The target is an HTH arsR-type domain-containing protein from a Thermoprotei archaeon.

Target sequence: MPEKILSVTEALRNPRRRLIVSYLIERLEVPFSKLARELNMSAGTLYNHLAILLRVGLINMYRKRGRVFVRINEELLINKRVNKCVSSV

Starting minibinder: EEEEEEEEEEEEAELSPLEAIALLPPPDGGAPAVIRWASAMIQYLEQKMKEVQSRGEKGKKAKRKLRKLKRKKYLFEILLEELKEEIKSQ

Predicted starting complex, target first:
């Protein structure tokens, strides 16, 4: 995938994205709308932040019964460290 | 009806400590704000673990809470190492 190279450090330079990650670590999964409300963000602002966090692999987003949920991507984060030197497709 | 167990309220974290940790500006120094944040989150989780222990709870619920907190702390330790590696690589 010809993706923009975005480091985890760059994704987390923004304090609001750090707040999102900190909040999600305390929870199993959070509906998108609840996350926006709890963190006092517009839906558009939150979505842009989540897209960045998703791109670097810190979170997952998925639909359940028509609602969007967000959670920490624990498995990918752990596997990313284990498979750090895997460069082939 | 009967009272429900309040153990689910454990995931209702107060935003003010998390906001303080996430929003702290770095001092004008060598360490990036993300390193400071990740380290502060580890300390925060250690404090939460102490709170569980100080409640005097010894049953399965307390052990599960501690295990969850240890896992969360481990995830932040991995993240901290990744951040350090990225910063050194740049």
């Amino acid at each position: 995938m010809p993706e923009k190279i975005l480091s985890v450090t760059e994704a987390l330079r923004n304090p609001r994205r750090r707040l999102i990650v900190s909040y999600l670590i305390e929870r199993l999964e959070v509906p998108f709308s609840k996350l926006a409300r709890e963190l006092n963000m517009s839906a558009g602002t939150l979505y842009n932040h989540l897209a960045i966090l998703l791109r670097v692999g810190l979170i997952n987003m998925y639909r359940k019964r028509g609602r969007v949920f967000v959670r920490i991507n624990e498995e990918l984060l752990i596997n990313k460290r284990v498979n750090k030197c895997v460069s082939s497709v | 009806e009967e009272e429900e167990e309040e153990e689910e309220e454990e995931e209702e974290a107060e935003l003010s400590p998390l906001e303080a940790i996430a929003l702290l500006p770095p001092p004008d120094g060598g360490a990036p704000a993300v390193i400071r944040w990740a380290s502060a989150m580890i300390q925060y989780l250690e404090q939460k673990m102490k709170e569980v222990q100080s409640r005097g709870e010894k049953g399965k619920k307390a052990k599960r809470k501690l295990r969850k907190l240890k896992r969360k702390k481990y995830l932040f330790e991995i993240l901290l190492e990744e951040l350090k590696e990225e910063i050194k690589s740049q």

Every structure and binding effect described here is predicted by computation, not measured.

What happens when the binder receives L45V in helix 2 and I87R in helix 3? Predicted affinity is lower. Neither side chain at 45 holds a contact, and R87 gives up a faint touch on target T9. Elsewhere the binder gains a salt bridge to target E26 but loses hydrogen bonds to R18, S22 and I25, which may be the greater cost.

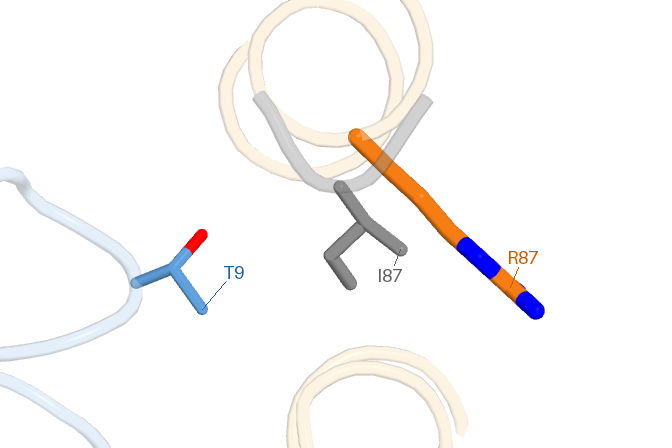
I87R near target T9, with the old side chain gray, the new one orange and target residues blue. The close-ups each come from a single predicted structure, whose polar contacts are dashed; some don't hold up in repeat predictions, and the text doesn't count them.

How do the loop replacements L24T and Q90E compare with the incumbent, still the starting design? They are predicted to be neutral. L24 only grazes target R18, and position 90 stays off the interface, so there seems little to lose. The incumbent stays.

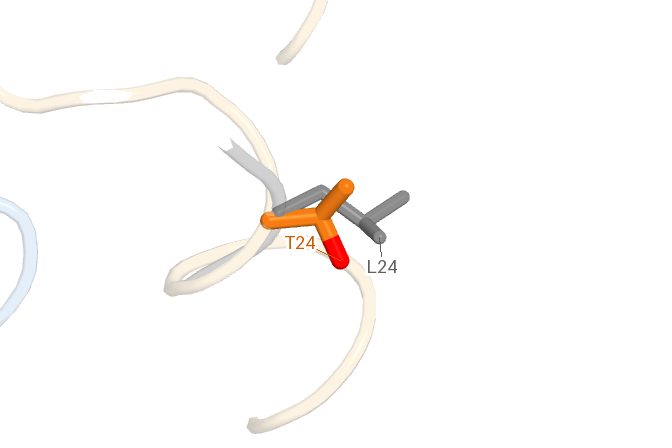
L24T, with no target residue close enough to draw.

What of E82D, L83Y and I87Y, all in helix 3? The calculation strongly disfavors them and finds no reliable complex. In the incumbent, L83 rests against target V8 and T9, while E82 and I87 are marginal. Two tyrosines may crowd this edge, though no single replacement can be blamed.

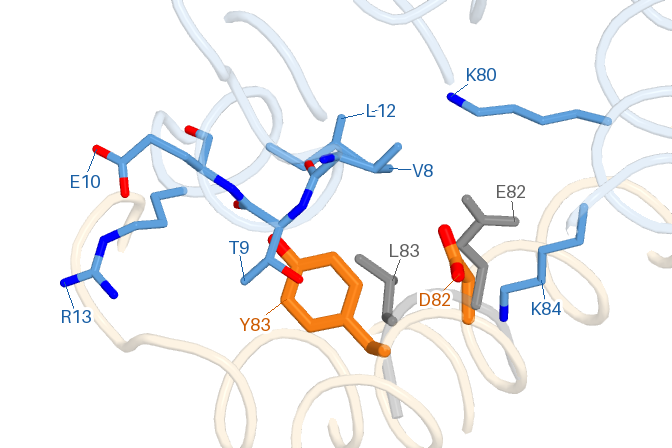
L83Y and E82D laid onto the earlier pose, near target V8, T9, L12 and K80.

How does the binder respond to A13R in a loop, A22V in helix 1 and E81D in helix 3? The step is predicted to be deleterious. A22 nestles against target R18 and L19 and forms a backbone hydrogen bond to R18. Valine keeps only L19, suggesting that its branched side chain fits poorly. R13 finds no partner, and a new salt bridge from D81 to target R81 does not rescue the design.

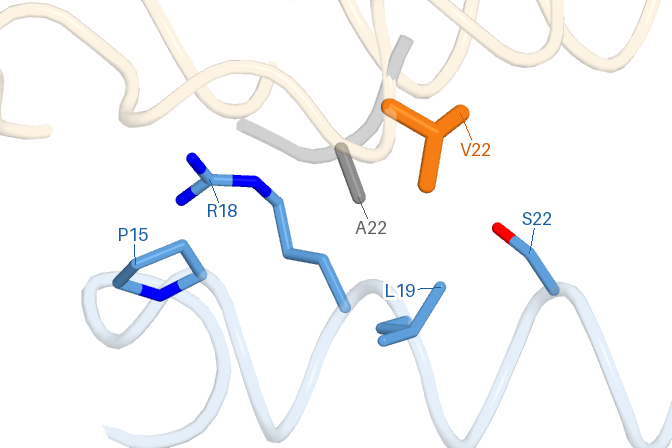
A22V beside target P15, R18, L19 and S22.

Suppose A22G in helix 1 joins W37T and M41H in helix 2: what follows? Predicted affinity is far lower, and the binding mode becomes uncertain. The incumbent's W37 spans target L12, R18 and V21 and hydrogen-bonds to S22, which M41 also touches. Threonine cannot cover a tryptophan's area, and glycine tends to loosen helices, so several losses probably add up.

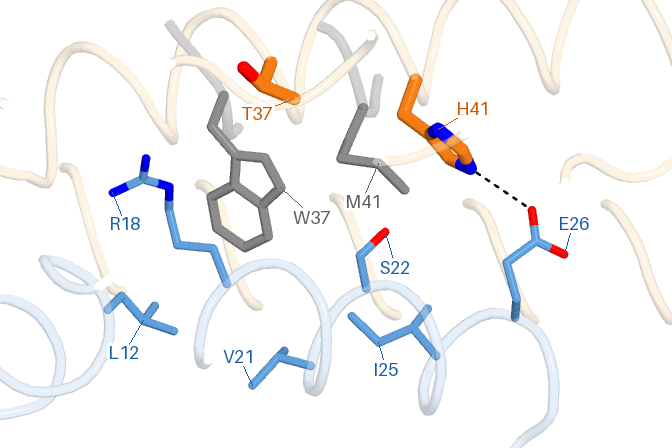
W37T and M41H near target L12, R18, V21 and S22.

Where do E12A in a loop, E19D in helix 1 and L79Y in helix 3 lead? They are heavily disfavored by the calculation, which yields no trustworthy placement. Beforehand, E12 is free, E19 lies against target L19, and L79 meets target L12. Tyrosine may be too large and polar for that leucine pairing, although the shorter D19 could also contribute.

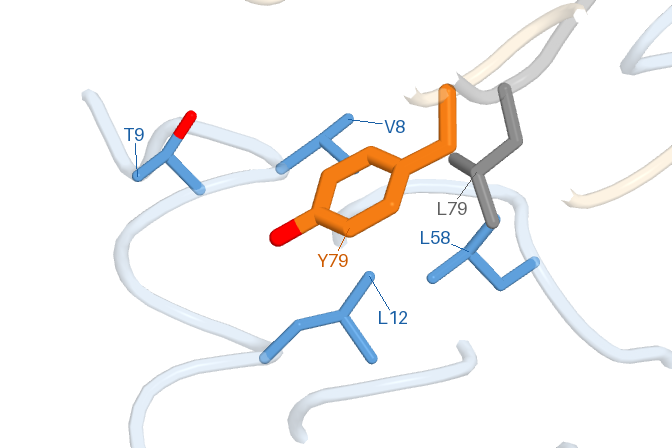
L79Y laid onto the earlier pose, near target V8, T9, L12 and L58.

What is the effect of A33D in helix 2 with K72L in helix 3? Predicted affinity falls. Position 33 skims target R18 either way. L72 still touches target I25 but cannot donate lysine's hydrogen bond to that backbone. The bond from binder A22 to target R18 also disappears, and new polar links to target K80 and R81 apparently fail to compensate.

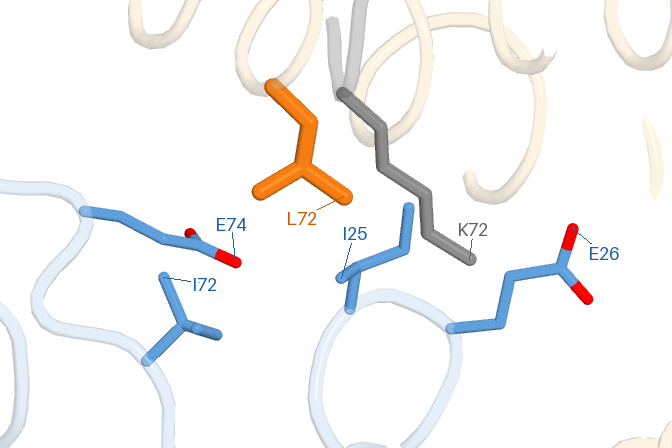
K72L near target I25, E26 and E74.

How do V34Q in helix 2 and I78F and E86L in helix 3 fare? They are predicted to be severely deleterious, leaving no dependable model of the complex. Originally V34 contacts target L12, and binder I78 contacts target I78 and R81. E86 hydrogen-bonds to the backbone of target V8 and T9, as a carboxylate can at the start of a helix. Leucine cannot do this, which is one plausible cause.

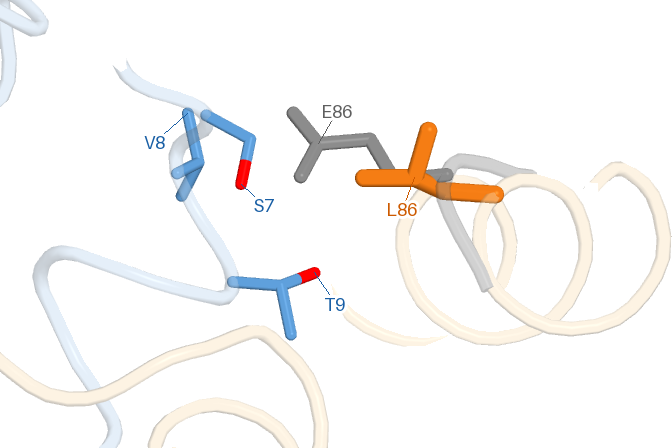
E86L laid onto the earlier pose, beside target S7, V8 and T9.

What comes of G29T in a loop and L45Y in helix 2? Predicted affinity is much higher, and both are carried into a new incumbent. Where leucine had no partner, the longer tyrosine hydrogen-bonds to target E26. Binder K72 shifts its backbone bond from target I25 to E26, while T29 brushes target R13 and binder V34 gains contact there. The bonds around E26 are a likely explanation, though the two replacements are not separated.

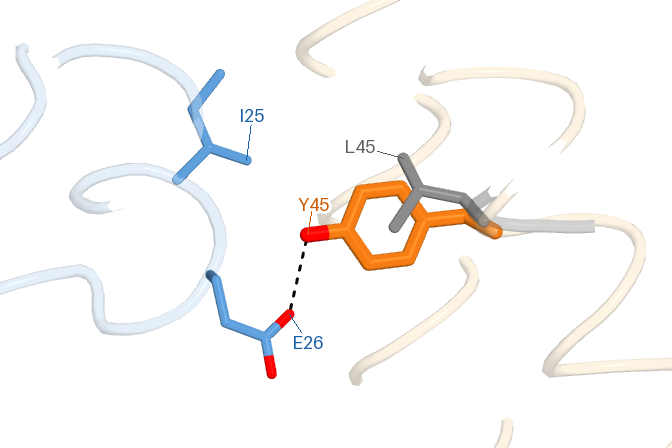
L45Y beside target I25 and E26.

How does this incumbent take L15R in helix 1 and Y45N in helix 2? The calculation disfavors the pair. R15 abandons leucine's contact with target Y23. N45 loses the bond to target E26, and binder K72 loses its bond to that backbone. Asparagine can hydrogen-bond but is probably too short here. The incumbent stays.

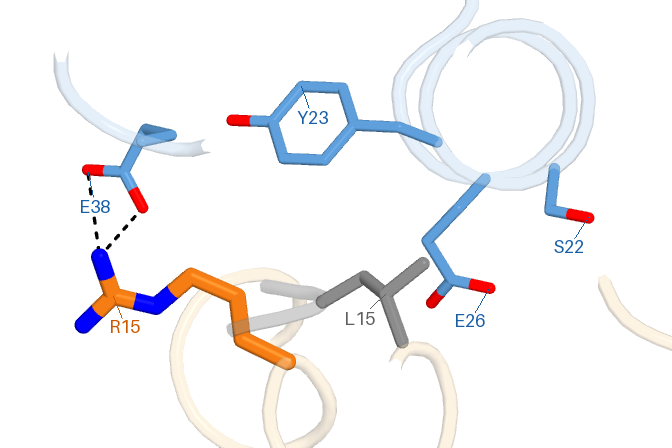
L15R near target S22, Y23, E26 and E38.

What about L24F and T29E in a loop, with L83Q in helix 3? Predicted affinity drops. The loop positions lose their light touches on target R18 and R13. Q83 hydrogen-bonds to target T9 but leaves V8, and binder L79 parts from target L12. A polar amide may suit this largely hydrophobic patch poorly.

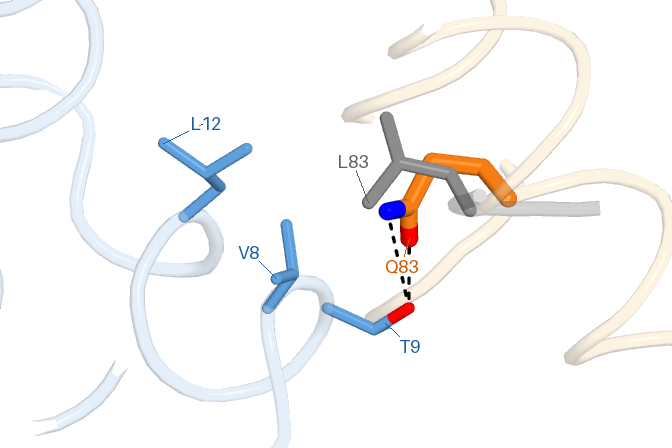
L83Q beside target V8, T9 and L12.

What do E11S in a loop, R36A in helix 2 and Y74R in helix 3 do? Their predicted effect is neutral, so none is kept. S11 just reaches target E26 and R27, position 36 remains uninvolved, and R74 drops tyrosine's glancing contacts with target I78 and R81. These positions appear peripheral.

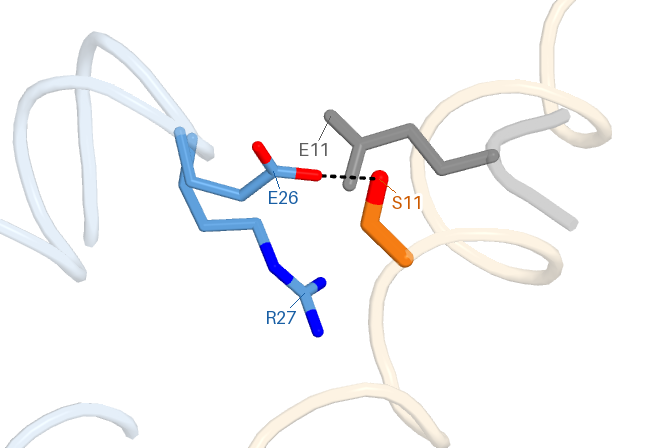
E11S near target E26 and R27, with the old binder laid onto the new pose.

How does the calculation judge E14A in a loop with I78L in helix 3? It leaves predicted affinity about the same, and the incumbent stands. Position 14 has no partner, and leucine meets target L77, I78 and R81 just as isoleucine does. Either aliphatic shape seems to fit.

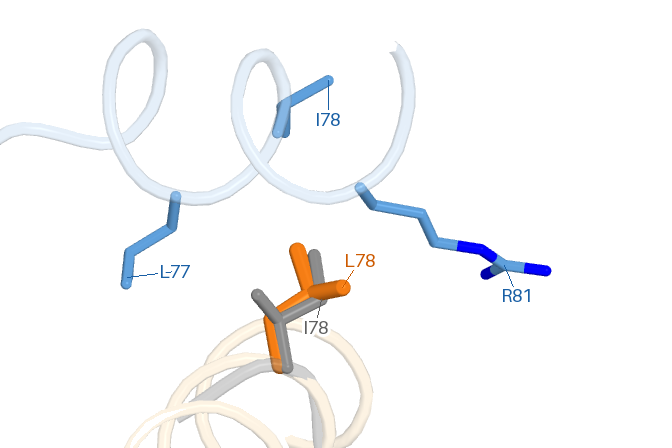
I78L against target L77, I78 and R81.

What results from A20L in helix 1 and L83F in helix 3? The pair is predicted to be neutral and is not retained. Position 20 stays clear of the target. F83 keeps target T9 and trades V8 for L12, while binder L79 loses L12 and E86 loses its bond to the V8 backbone. The ring is tolerated, apparently redistributing contacts without net gain.

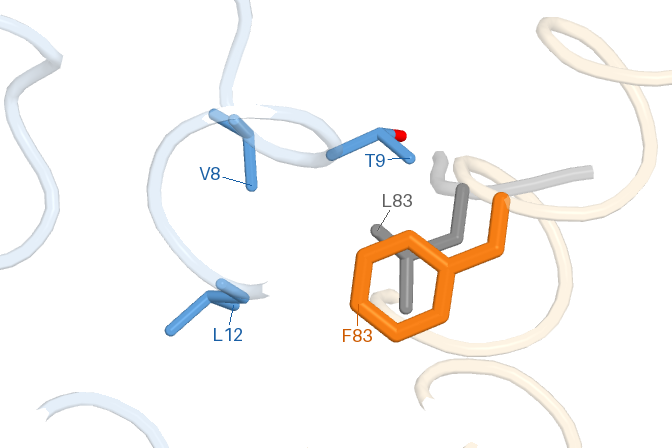
L83F beside target V8, T9 and L12.

What happens with P26E in a binder loop and I78L and L83I in helix 3? The step is predicted to be beneficial, and all three enter the incumbent. The binder's new E26 has no partner, L78 keeps target L77 and I78 but releases R81, and I83 only skims target V8, T9 and L12, a lighter contact than leucine's. These contacts do not explain the gain. I78L was part of a neutral step earlier, which tentatively points to the other two.

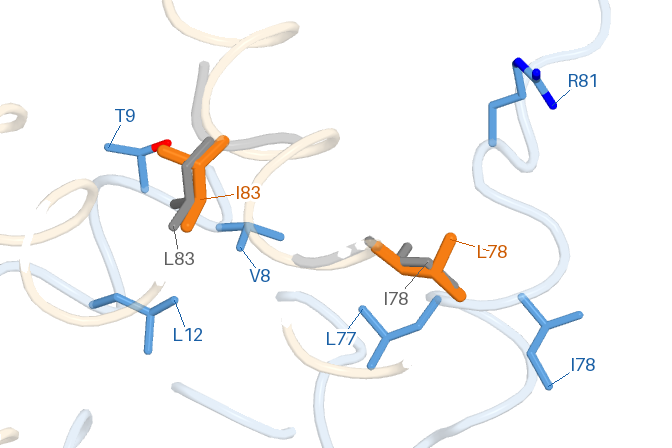
I78L and L83I near target V8, T9, L12, L77, I78 and R81.

And how do L79R and E81A in helix 3 perform? Predicted affinity is much lower, with no credible docking arrangement. Binder E81 has no steady partner, whereas L79 lies against target L12. Burying a charge there is the likelier problem, consistent with the poor result of the step containing L79Y.

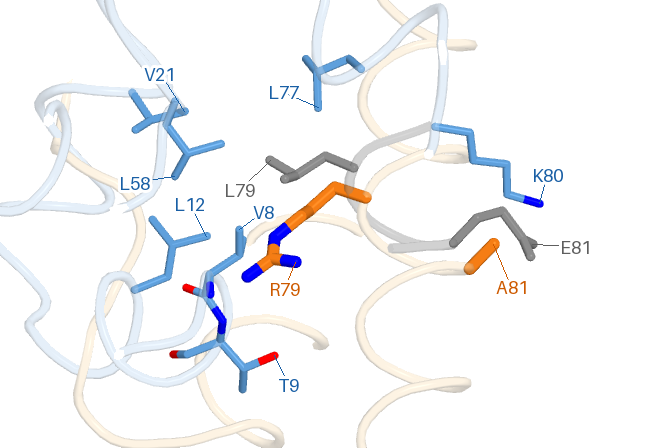
L79R and E81A laid onto the earlier pose, near target V8, L12, V21, L58 and L77.

The best design overall therefore carries P26E, G29T, L45Y, I78L and L83I. It has a confidently modelled interface and much higher predicted affinity than the start.

Final sequence: EEEEEEEEEEEEAELSPLEAIALLPEPDTGAPAVIRWASAMIQYYEQKMKEVQSRGEKGKKAKRKLRKLKRKKYLFELLLEEIKEEIKSQ

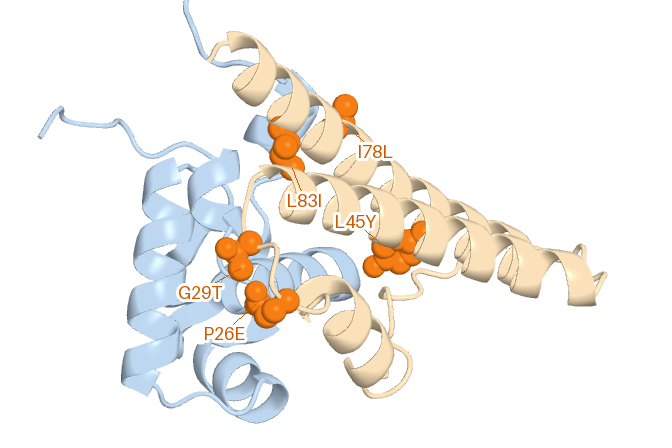
The whole final complex, with the target pale blue, the binder pale orange and side chains that differ from the start as orange spheres.

The predictions favor a hydrophobic center held by polar anchors, although grouped replacements make individual roles inferences. Binder W37, V34 and L79 cover target L12, with the tryptophan also reaching R18, V21 and S22. A small alanine at 22 fits against target R18 and L19, and binder L15 meets target Y23. Aliphatic side chains suit binder positions 78 and 83, with phenylalanine also tolerated at 83. At one edge, target E26 takes long hydrogen-bond donors, binder Y45 and K72. At the other, binder E86 accepts bonds from the backbone of target V8 and T9.

The calculation disfavors designs that shrink W37, change A22, put tyrosine or arginine at 79, place polar side chains at 83, or strip the bonding groups from positions 45, 72 and 86. Extra salt bridges at the rim are not predicted to make up for a disturbed center.